# Redesigning a minibinder for a CheY-like chemotaxis protein

The target is a CheY-like chemotaxis protein from Hymenobacteraceae.

Target sequence: MDPNKKVLLVDDDSVYIFILTRLLRKHSPLMEVVSAKEGTEALAMLKKDAEMGALPQVIITDIEMPGMNGLDFIKELAKLGLVDYRHTKVILNSGKASYSNLNWPAEVPSVAFFPKPLTLETLAGILGYV

Starting binder: SNYISASVRYDGGKVIFKDKNGKEEIVKVKDSEKVRKAFREVLSDDSKKPRVIFKSKDSKAAVIHYKKDGKDYLLPVYSSGKFEVVEV

Predicted complex (target, then binder):
């Protein structure tokens, strides 16, 4: 277990953020969990993290959000080159399972999809505990 | 995204609950003895105060919160019949 893992949650649903934070903390009580309500806020946070050498190891983003949606967020993240995909997993987490069939640009090789809600078991897999 | 706060029932593969306006909502799940047993536990007495706190936009999943022995639990349940019980 990596007690210093940092996770960014991008989702406009504050109840869902609360659920995910509690589940993440069951795996690792010391885990740093930060959140953004949509893609523009998430990008601003990641730009600062990149400058400080504090990029998250996992980004979990919703797709349908007001402002910058998760698809545009992922495309912009790739365009700006902010994250090292060898060290940062990018996860799409949607309440619509139909999004599982998206095709992604080659520059985003670690994007995976899971339907909402994430379970404790799925989060263990995402965090690399299994 | 909106909170759904209502009484919870389970009937033959249907998780039935009410939104804040009293409108019934249904999440259909594959019925099984394991799912029936999970809901019998959650619905066994009123002190558990079961409540749907999250429903997926496609209505294929829900998360129920309940209390037991002074502790809080989540029951995520899916249309496939998969579920999990987690103390939070």
């Amino acid at each position: 277990m990596d007690p210093n893992k940092k996770v960014l949650l991008v989702d406009d649903d504050s109840v869902y953020i609360f659920i995910l934070t509690r589940l993440l903390r069951k795996h690792s009580p010391l885990m740093e969990v930060v959140s953004a309500k949509e893609g523009t806020e998430a990008l601003a946070m990641l730009k600062k993290d990149a400058e400080m050498g504090a990029l998250p190891q996992v980004i979990i983003t919703d797709i349908e959000m007001p402002g910058m949606n998760g698809l545009d967020f992922i495309k912009e993240l790739a365009k700006l080159g902010l994250v090292d995909y060898r060290h940062t997993k990018v996860i799409l987490n949607s309440g619509k399972a139909s999004y599982s069939n998206l095709n992604w640009p080659a520059e985003v090789p670690s994007v995976a999809f899971f339907p909402k809600p994430l379970t404790l078991e799925t989060l263990a897999g995402i965090l690399g505990y299994v | 995204s909106n909170y759904i706060s209502a009484s919870v029932r389970y009937d033959g593969g249907k998780v039935i609950f009410k939104d804040k306006n009293g409108k019934e909502e249904i999440v259909k799940v594959k019925d099984s003895e394991k799912v029936r047993k999970a809901f019998r536990e959650v619905l066994s007495d009123d002190s558990k105060k079961p409540r749907v706190i999250f429903k997926s936009k496609d209505s294929k999943a829900a998360v129920i919160h309940y209390k037991k022995d002074g502790k809080d639990y989540l029951l995520p349940v899916y249309s496939s019949g998969k579920f999990e019980v987690v103390e939070v």

Every structure and binding outcome here is a computed prediction, with no experiment behind it.

1. What's the verdict on F54W? In the starting binder, our first reference, F54 sits on strand 4 against the target's Y16, K116 and P117. The verdict is favourable: predicted binding improves, and this mutant becomes the reference. W54 keeps those partners, reaches the target's V15 and I19, and hydrogen-bonds to its D13. The larger ring probably fills the site better, while offering an NH group that phenylalanine lacks.

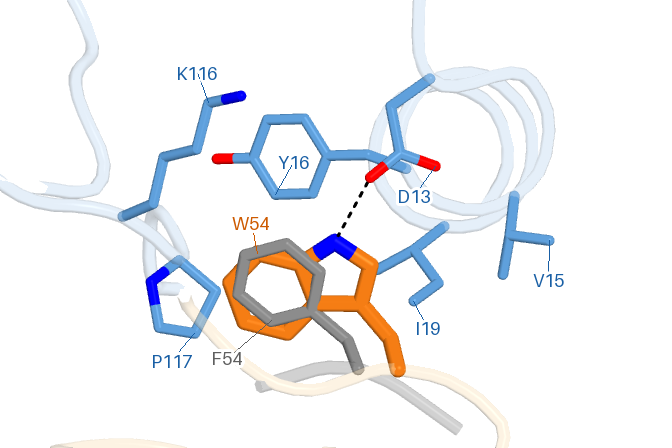
F54W, with the old side chain in gray, the new one in orange, and target residues D13, V15, Y16, I19, K116 and P117 in blue. Dashes in these pictures mark polar contacts in a single prediction; the text goes by what most predictions agree on, which may be fewer bonds.

2. Is Y78F bad news for predicted binding? Y78, on strand 6, rests against the target's P117 and T119 and hydrogen-bonds to the P117 backbone. The prediction is good news, and F78 joins W54 in the reference. The hydrogen bond goes but the ring contacts stay, suggesting that the hydroxyl does not repay the cost of taking it out of water.

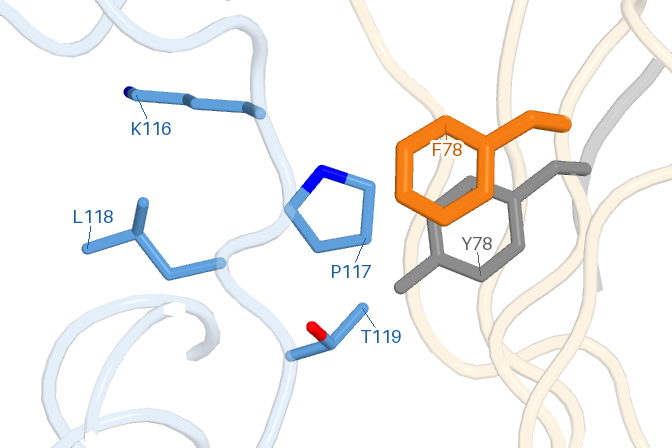
Y78F beside target residues K116, P117, L118 and T119.

3. Is S56N/E84R expected to hold the target more firmly than the reference does? The binder's loop residue S56 touches target G95. Its E84, on strand 7, lies against target T119 and L120 and hydrogen-bonds to the backbone of L120 and E121. The predicted hold is far weaker, with no reliable bound arrangement. Arginine cannot accept hydrogen bonds as glutamate does, a plausible cause, though either replacement could be responsible.

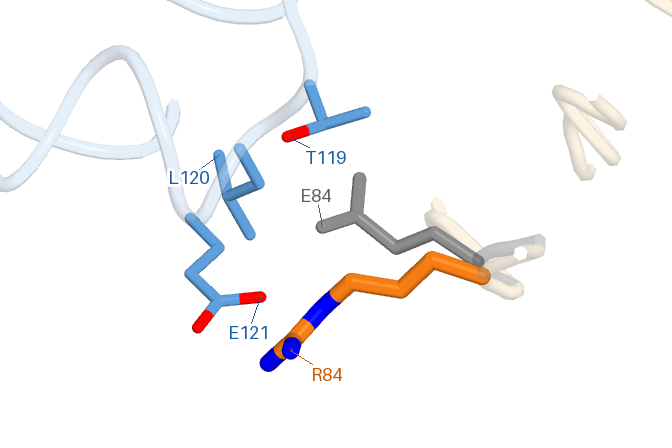
E84R overlaid on the reference pose, with target residues T119, L120 and E121.

4. Is the S1A/P76D mutant predicted to bind better? The binder's N-terminal S1 has no lasting contact, and P76, on strand 6, only grazes target P117. Predicted binding is much worse, and the mutant has no clear placement. Aspartate may put an unwelcome charge beside a nonpolar patch, but its effect cannot be separated from that of S1A.

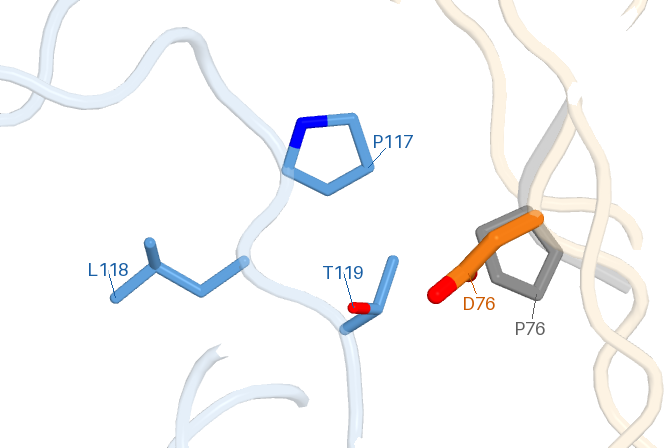
P76D overlaid on the reference pose, near target residues P117, L118 and T119.

5. How does K57E/A61S fare? The binder's loop residue K57 hydrogen-bonds to the target backbone at E64 and G95 and leans on K96, while A61, on strand 5, brushes target K116 and P117. The verdict is very unfavourable, with far weaker predicted binding and no trustworthy complex. Repulsion from target E64 could contribute, as could a new hydroxyl near P117.

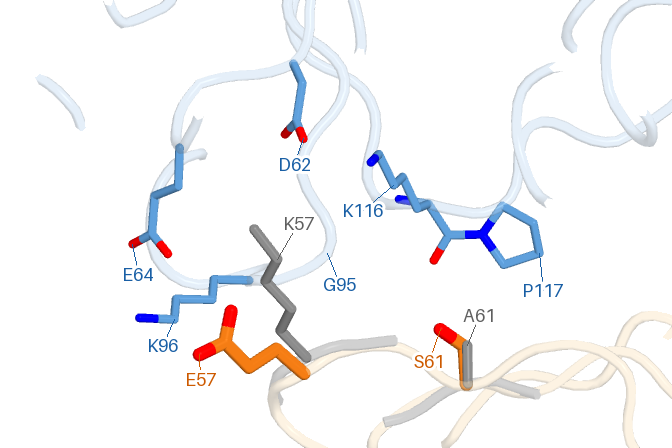
K57E/A61S overlaid on the reference pose, with target residues D62, E64, G95, K96, K116 and P117.

6. Is the reversal W54F bad news? W54 hydrogen-bonds to the target's D13 and nestles among its V15, Y16, I19, K116 and P117. Yes, predicted binding falls sharply, and no dependable pose emerges, which supports a role for tryptophan's size and NH group. This mutant is also just the starting binder plus Y78F, so the benefit of F78 may depend on having W54.

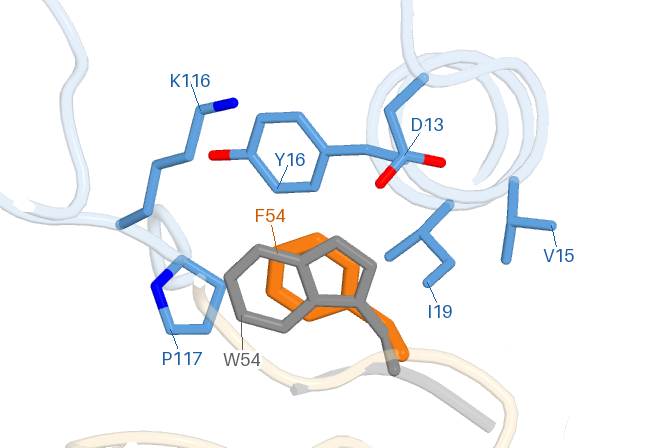
W54F among target residues D13, V15, Y16, I19, K116 and P117.

7. Is E87K predicted to leave the target more firmly bound? E87, on strand 7, uses its backbone to hydrogen-bond to target K26. No, the predicted grip is less firm. K87 keeps that bond, so the contacts don't explain the decline. A positive charge may simply be less welcome near the target's lysine.

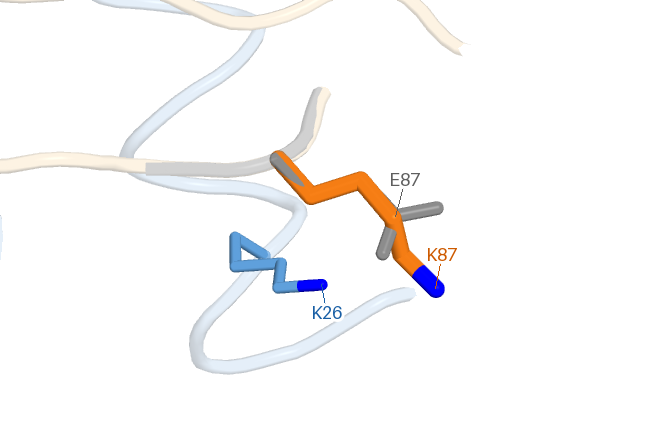
E87K beside target residue K26.

8. Does F78M/E84P improve modelled binding? F78 covers target P117 and T119, while E84 touches target T119 and L120 and bonds to the backbone of L120 and E121. No, computed binding is far worse, and the binder's position becomes uncertain. Methionine gives up the flat ring, and proline removes the carboxylate and may distort strand 7. Either could do the damage.

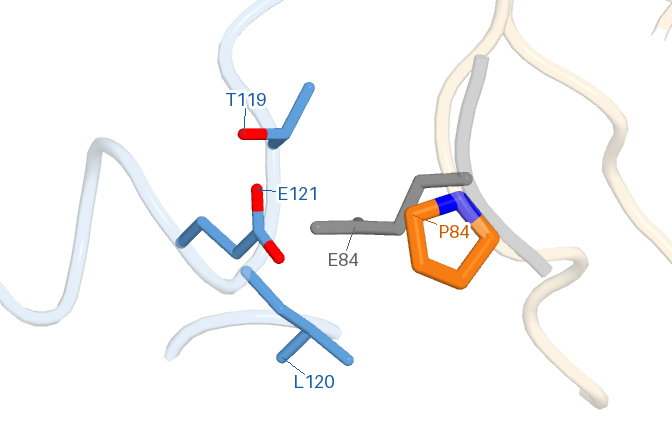
E84P with target residues T119, L120 and E121.

9. What's the verdict on S1E/E87K? The binder's S1 has no regular partner, and its E87 backbone bonds to target K26. The verdict is unfavourable, with weaker predicted binding. E1 finds no partner either, and K87 preserves the bond. The result resembles E87K alone, so restoring a negative charge at the other end of the chain offers no evident rescue.

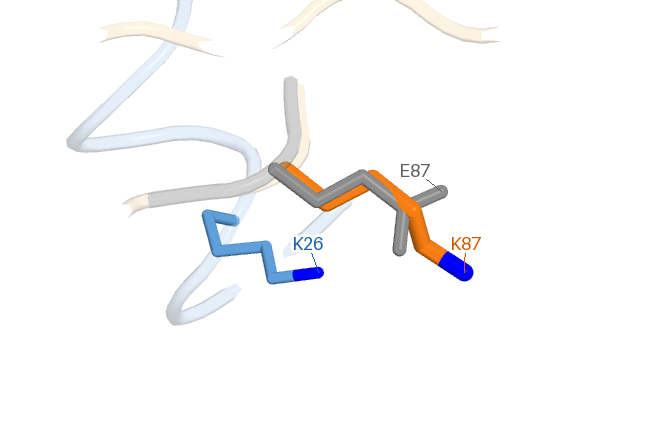
E87K and target residue K26.

10. Does N2K/E84W spell trouble? N2, in the binder's opening loop, touches target V15, and E84 engages the target backbone at L120 and E121. Yes, predicted binding is far poorer, with no convincing docked structure. Tryptophan is bulky and cannot stand in for a carboxylate as an acceptor, although N2K may share the blame.

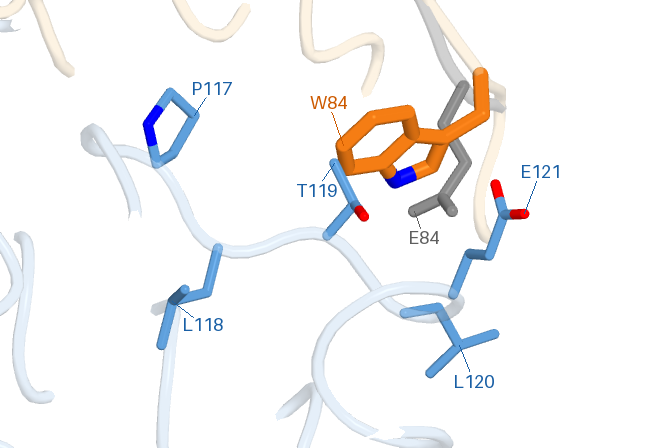
E84W overlaid on the reference pose, with target residues P117 through E121.

11. Is the modelled hold on the target firmer with E84K alone? While bonding to the target backbone, E84 sits close to another negative charge, the side chain of target E121. No, the predicted hold is far less firm, and no reliable pose remains. L120 and E121 lie at the start of a target helix, where exposed backbone NH groups tend to favour an acidic partner. Capping those groups probably matters more than relieving the charge repulsion, which also fits the mutants carrying R84, P84 and W84.

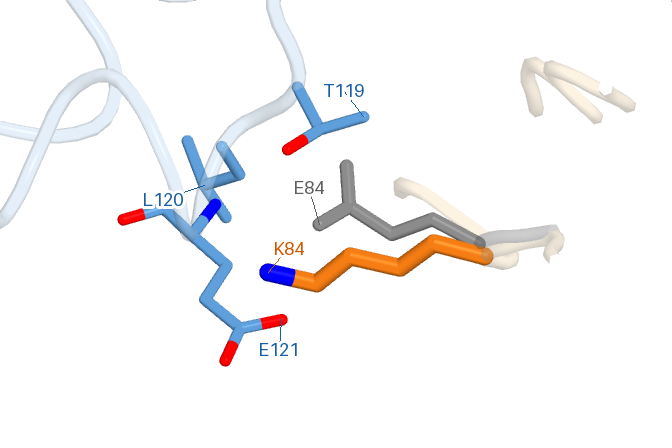
E84K overlaid on the reference pose, with target residues T119, L120 and E121.

12. Is K57N/D58E predicted to bind better? K57 contacts target E64, G95 and K96. Its loop neighbour D58 shares a backbone hydrogen bond with target G95, touches K96 and bonds to the A97 backbone. No, modelled binding is much worse. N57 makes no persistent contact, and E58 keeps only K96. Elsewhere, the binder's W54 and S56 part from target V15 and G95 respectively, and its V88 loses a backbone hydrogen bond to target R22, suggesting a shift that spreads beyond the loop.

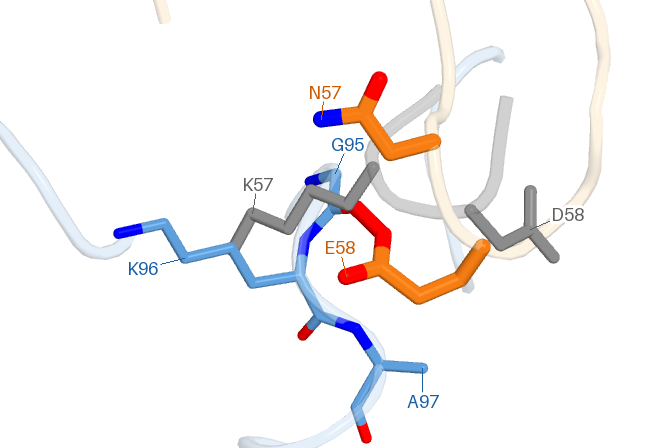
K57N/D58E with target residues G95, K96 and A97, the reference binder overlaid on the new pose.

13. What's the verdict on D58E by itself? D58 lies along the target's G95, K96 and A97. The replacement is strongly unfavourable, with far weaker predicted binding. E58 still touches K96 but loses the hydrogen bonds, and the binder's W54, S56 and K57 stop packing against target V15, G95 and K96 respectively. Since the charge is unchanged, the likely problem is length: an extra methylene may unseat the loop.

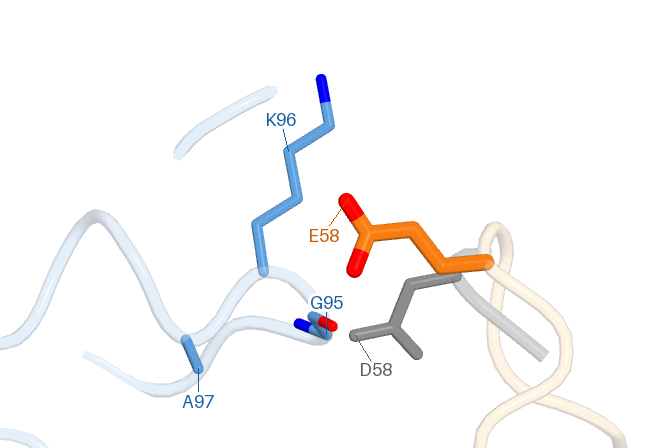
D58E beside target residues G95, K96 and A97.

14. Is I53V/K57L bad news for the binder? I53, on strand 4, presses against target I19, and K57 meets target E64, G95 and K96. Yes, predicted binding weakens. The shorter V53 only skims target V15 and I19. L57 keeps G95 and K96 but drops the bond to E64, and W54 slips away from V15. Looser packing and the missing bond are both plausible causes.

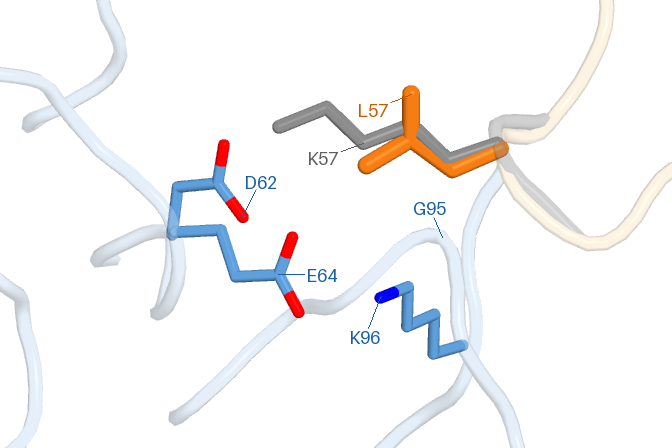
K57L with target residues D62, E64, G95 and K96.

15. Does W54E/A61V tighten the predicted hold on the target? W54 bonds to target D13 and fills the patch around Y16, I19 and P117, while A61 lightly touches target K116 and P117. No, the computed hold is far looser, with no credible placement. Glutamate removes the aromatic surface and probably repels D13, though crowding by V61 may also contribute.

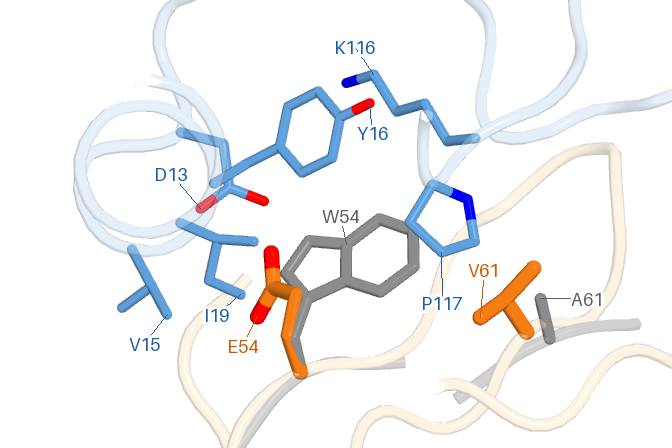
W54E/A61V overlaid on the reference pose, with target residues D13, V15, Y16, I19, K116 and P117.

16. Does computed binding go up with D58Q/L74A? D58 bonds to the target backbone at G95 and A97, and L74, on strand 6, just reaches target I19. No, predicted binding drops steeply, leaving the pose unresolved. Glutamine, like glutamate, may be too long for position 58, but trimming L74 could also weaken the binder's own packing.

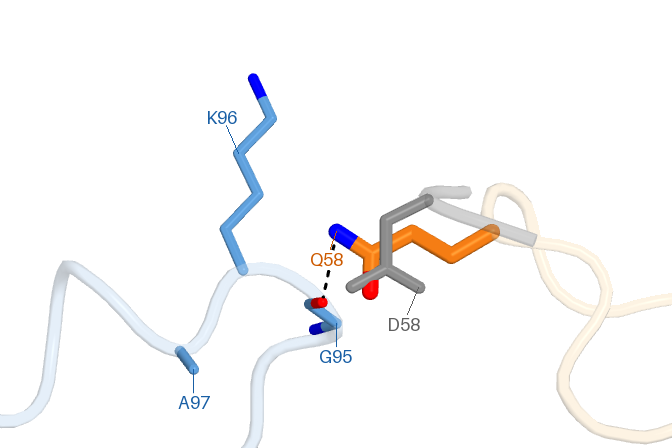
D58Q beside target residues G95, K96 and A97.

17. What's the verdict on P50A/P76T? P50, in a binder loop, has no consistent target contact, and P76 sits at the fringe of target P117. The verdict is favourable: predicted binding improves, and this mutant becomes the reference. A50 still has no steady partner, and T76 still only grazes P117. The binder's A61 now settles against P117, while its S56 and K57 stop packing on target G95 and K96, and its D58 loses the backbone bond to G95. Removing the prolines may let the sheet sit more comfortably, but the contacts give no clear explanation, and neither replacement can be credited alone.

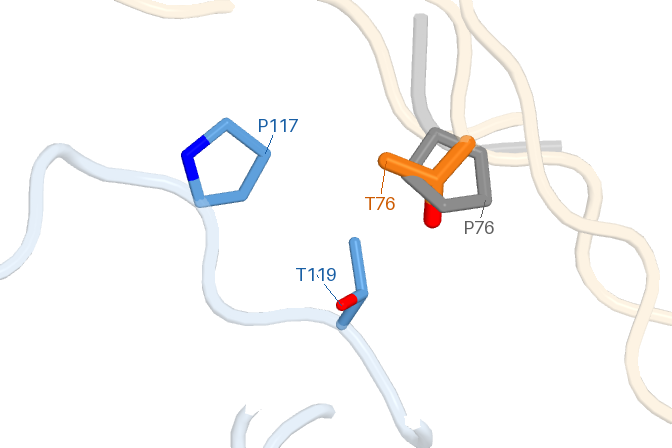
P76T near target residues P117 and T119.

The best design overall carries P50A/F54W/P76T/Y78F. It is predicted to bind far better than the starting binder, and its interface is modelled with confidence.

Final binder: SNYISASVRYDGGKVIFKDKNGKEEIVKVKDSEKVRKAFREVLSDDSKKARVIWKSKDSKAAVIHYKKDGKDYLLTVFSSGKFEVVEV

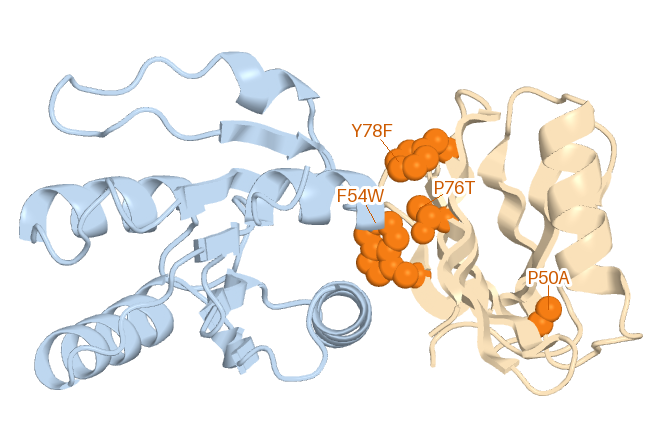
The whole final complex, with the target in pale blue, the binder in pale orange, and side chains that differ from the start as orange spheres.

The predictions favour a binder that covers the target's nonpolar surface around Y16, I19 and P117. Position 54 does best with tryptophan, which also hydrogen-bonds to target D13, and alongside it position 78 prefers phenylalanine to tyrosine. The binder's I53, A61 and V63 complete this patch. Along strand 7, position 84 calls for glutamate to meet the target backbone at L120 and E121. The binder's V86 rests on target L23, K26 and L120, and the backbones of its E87 and V88 bond to target K26 and R22 respectively.

The predictions argue most directly against shrinking W54, putting lysine at 84 or 87, and lengthening D58, although that loop is not among the final design's main contacts. Paired replacements suggest, less certainly, keeping I53 and K57, avoiding aspartate at 76, and using A50 together with T76.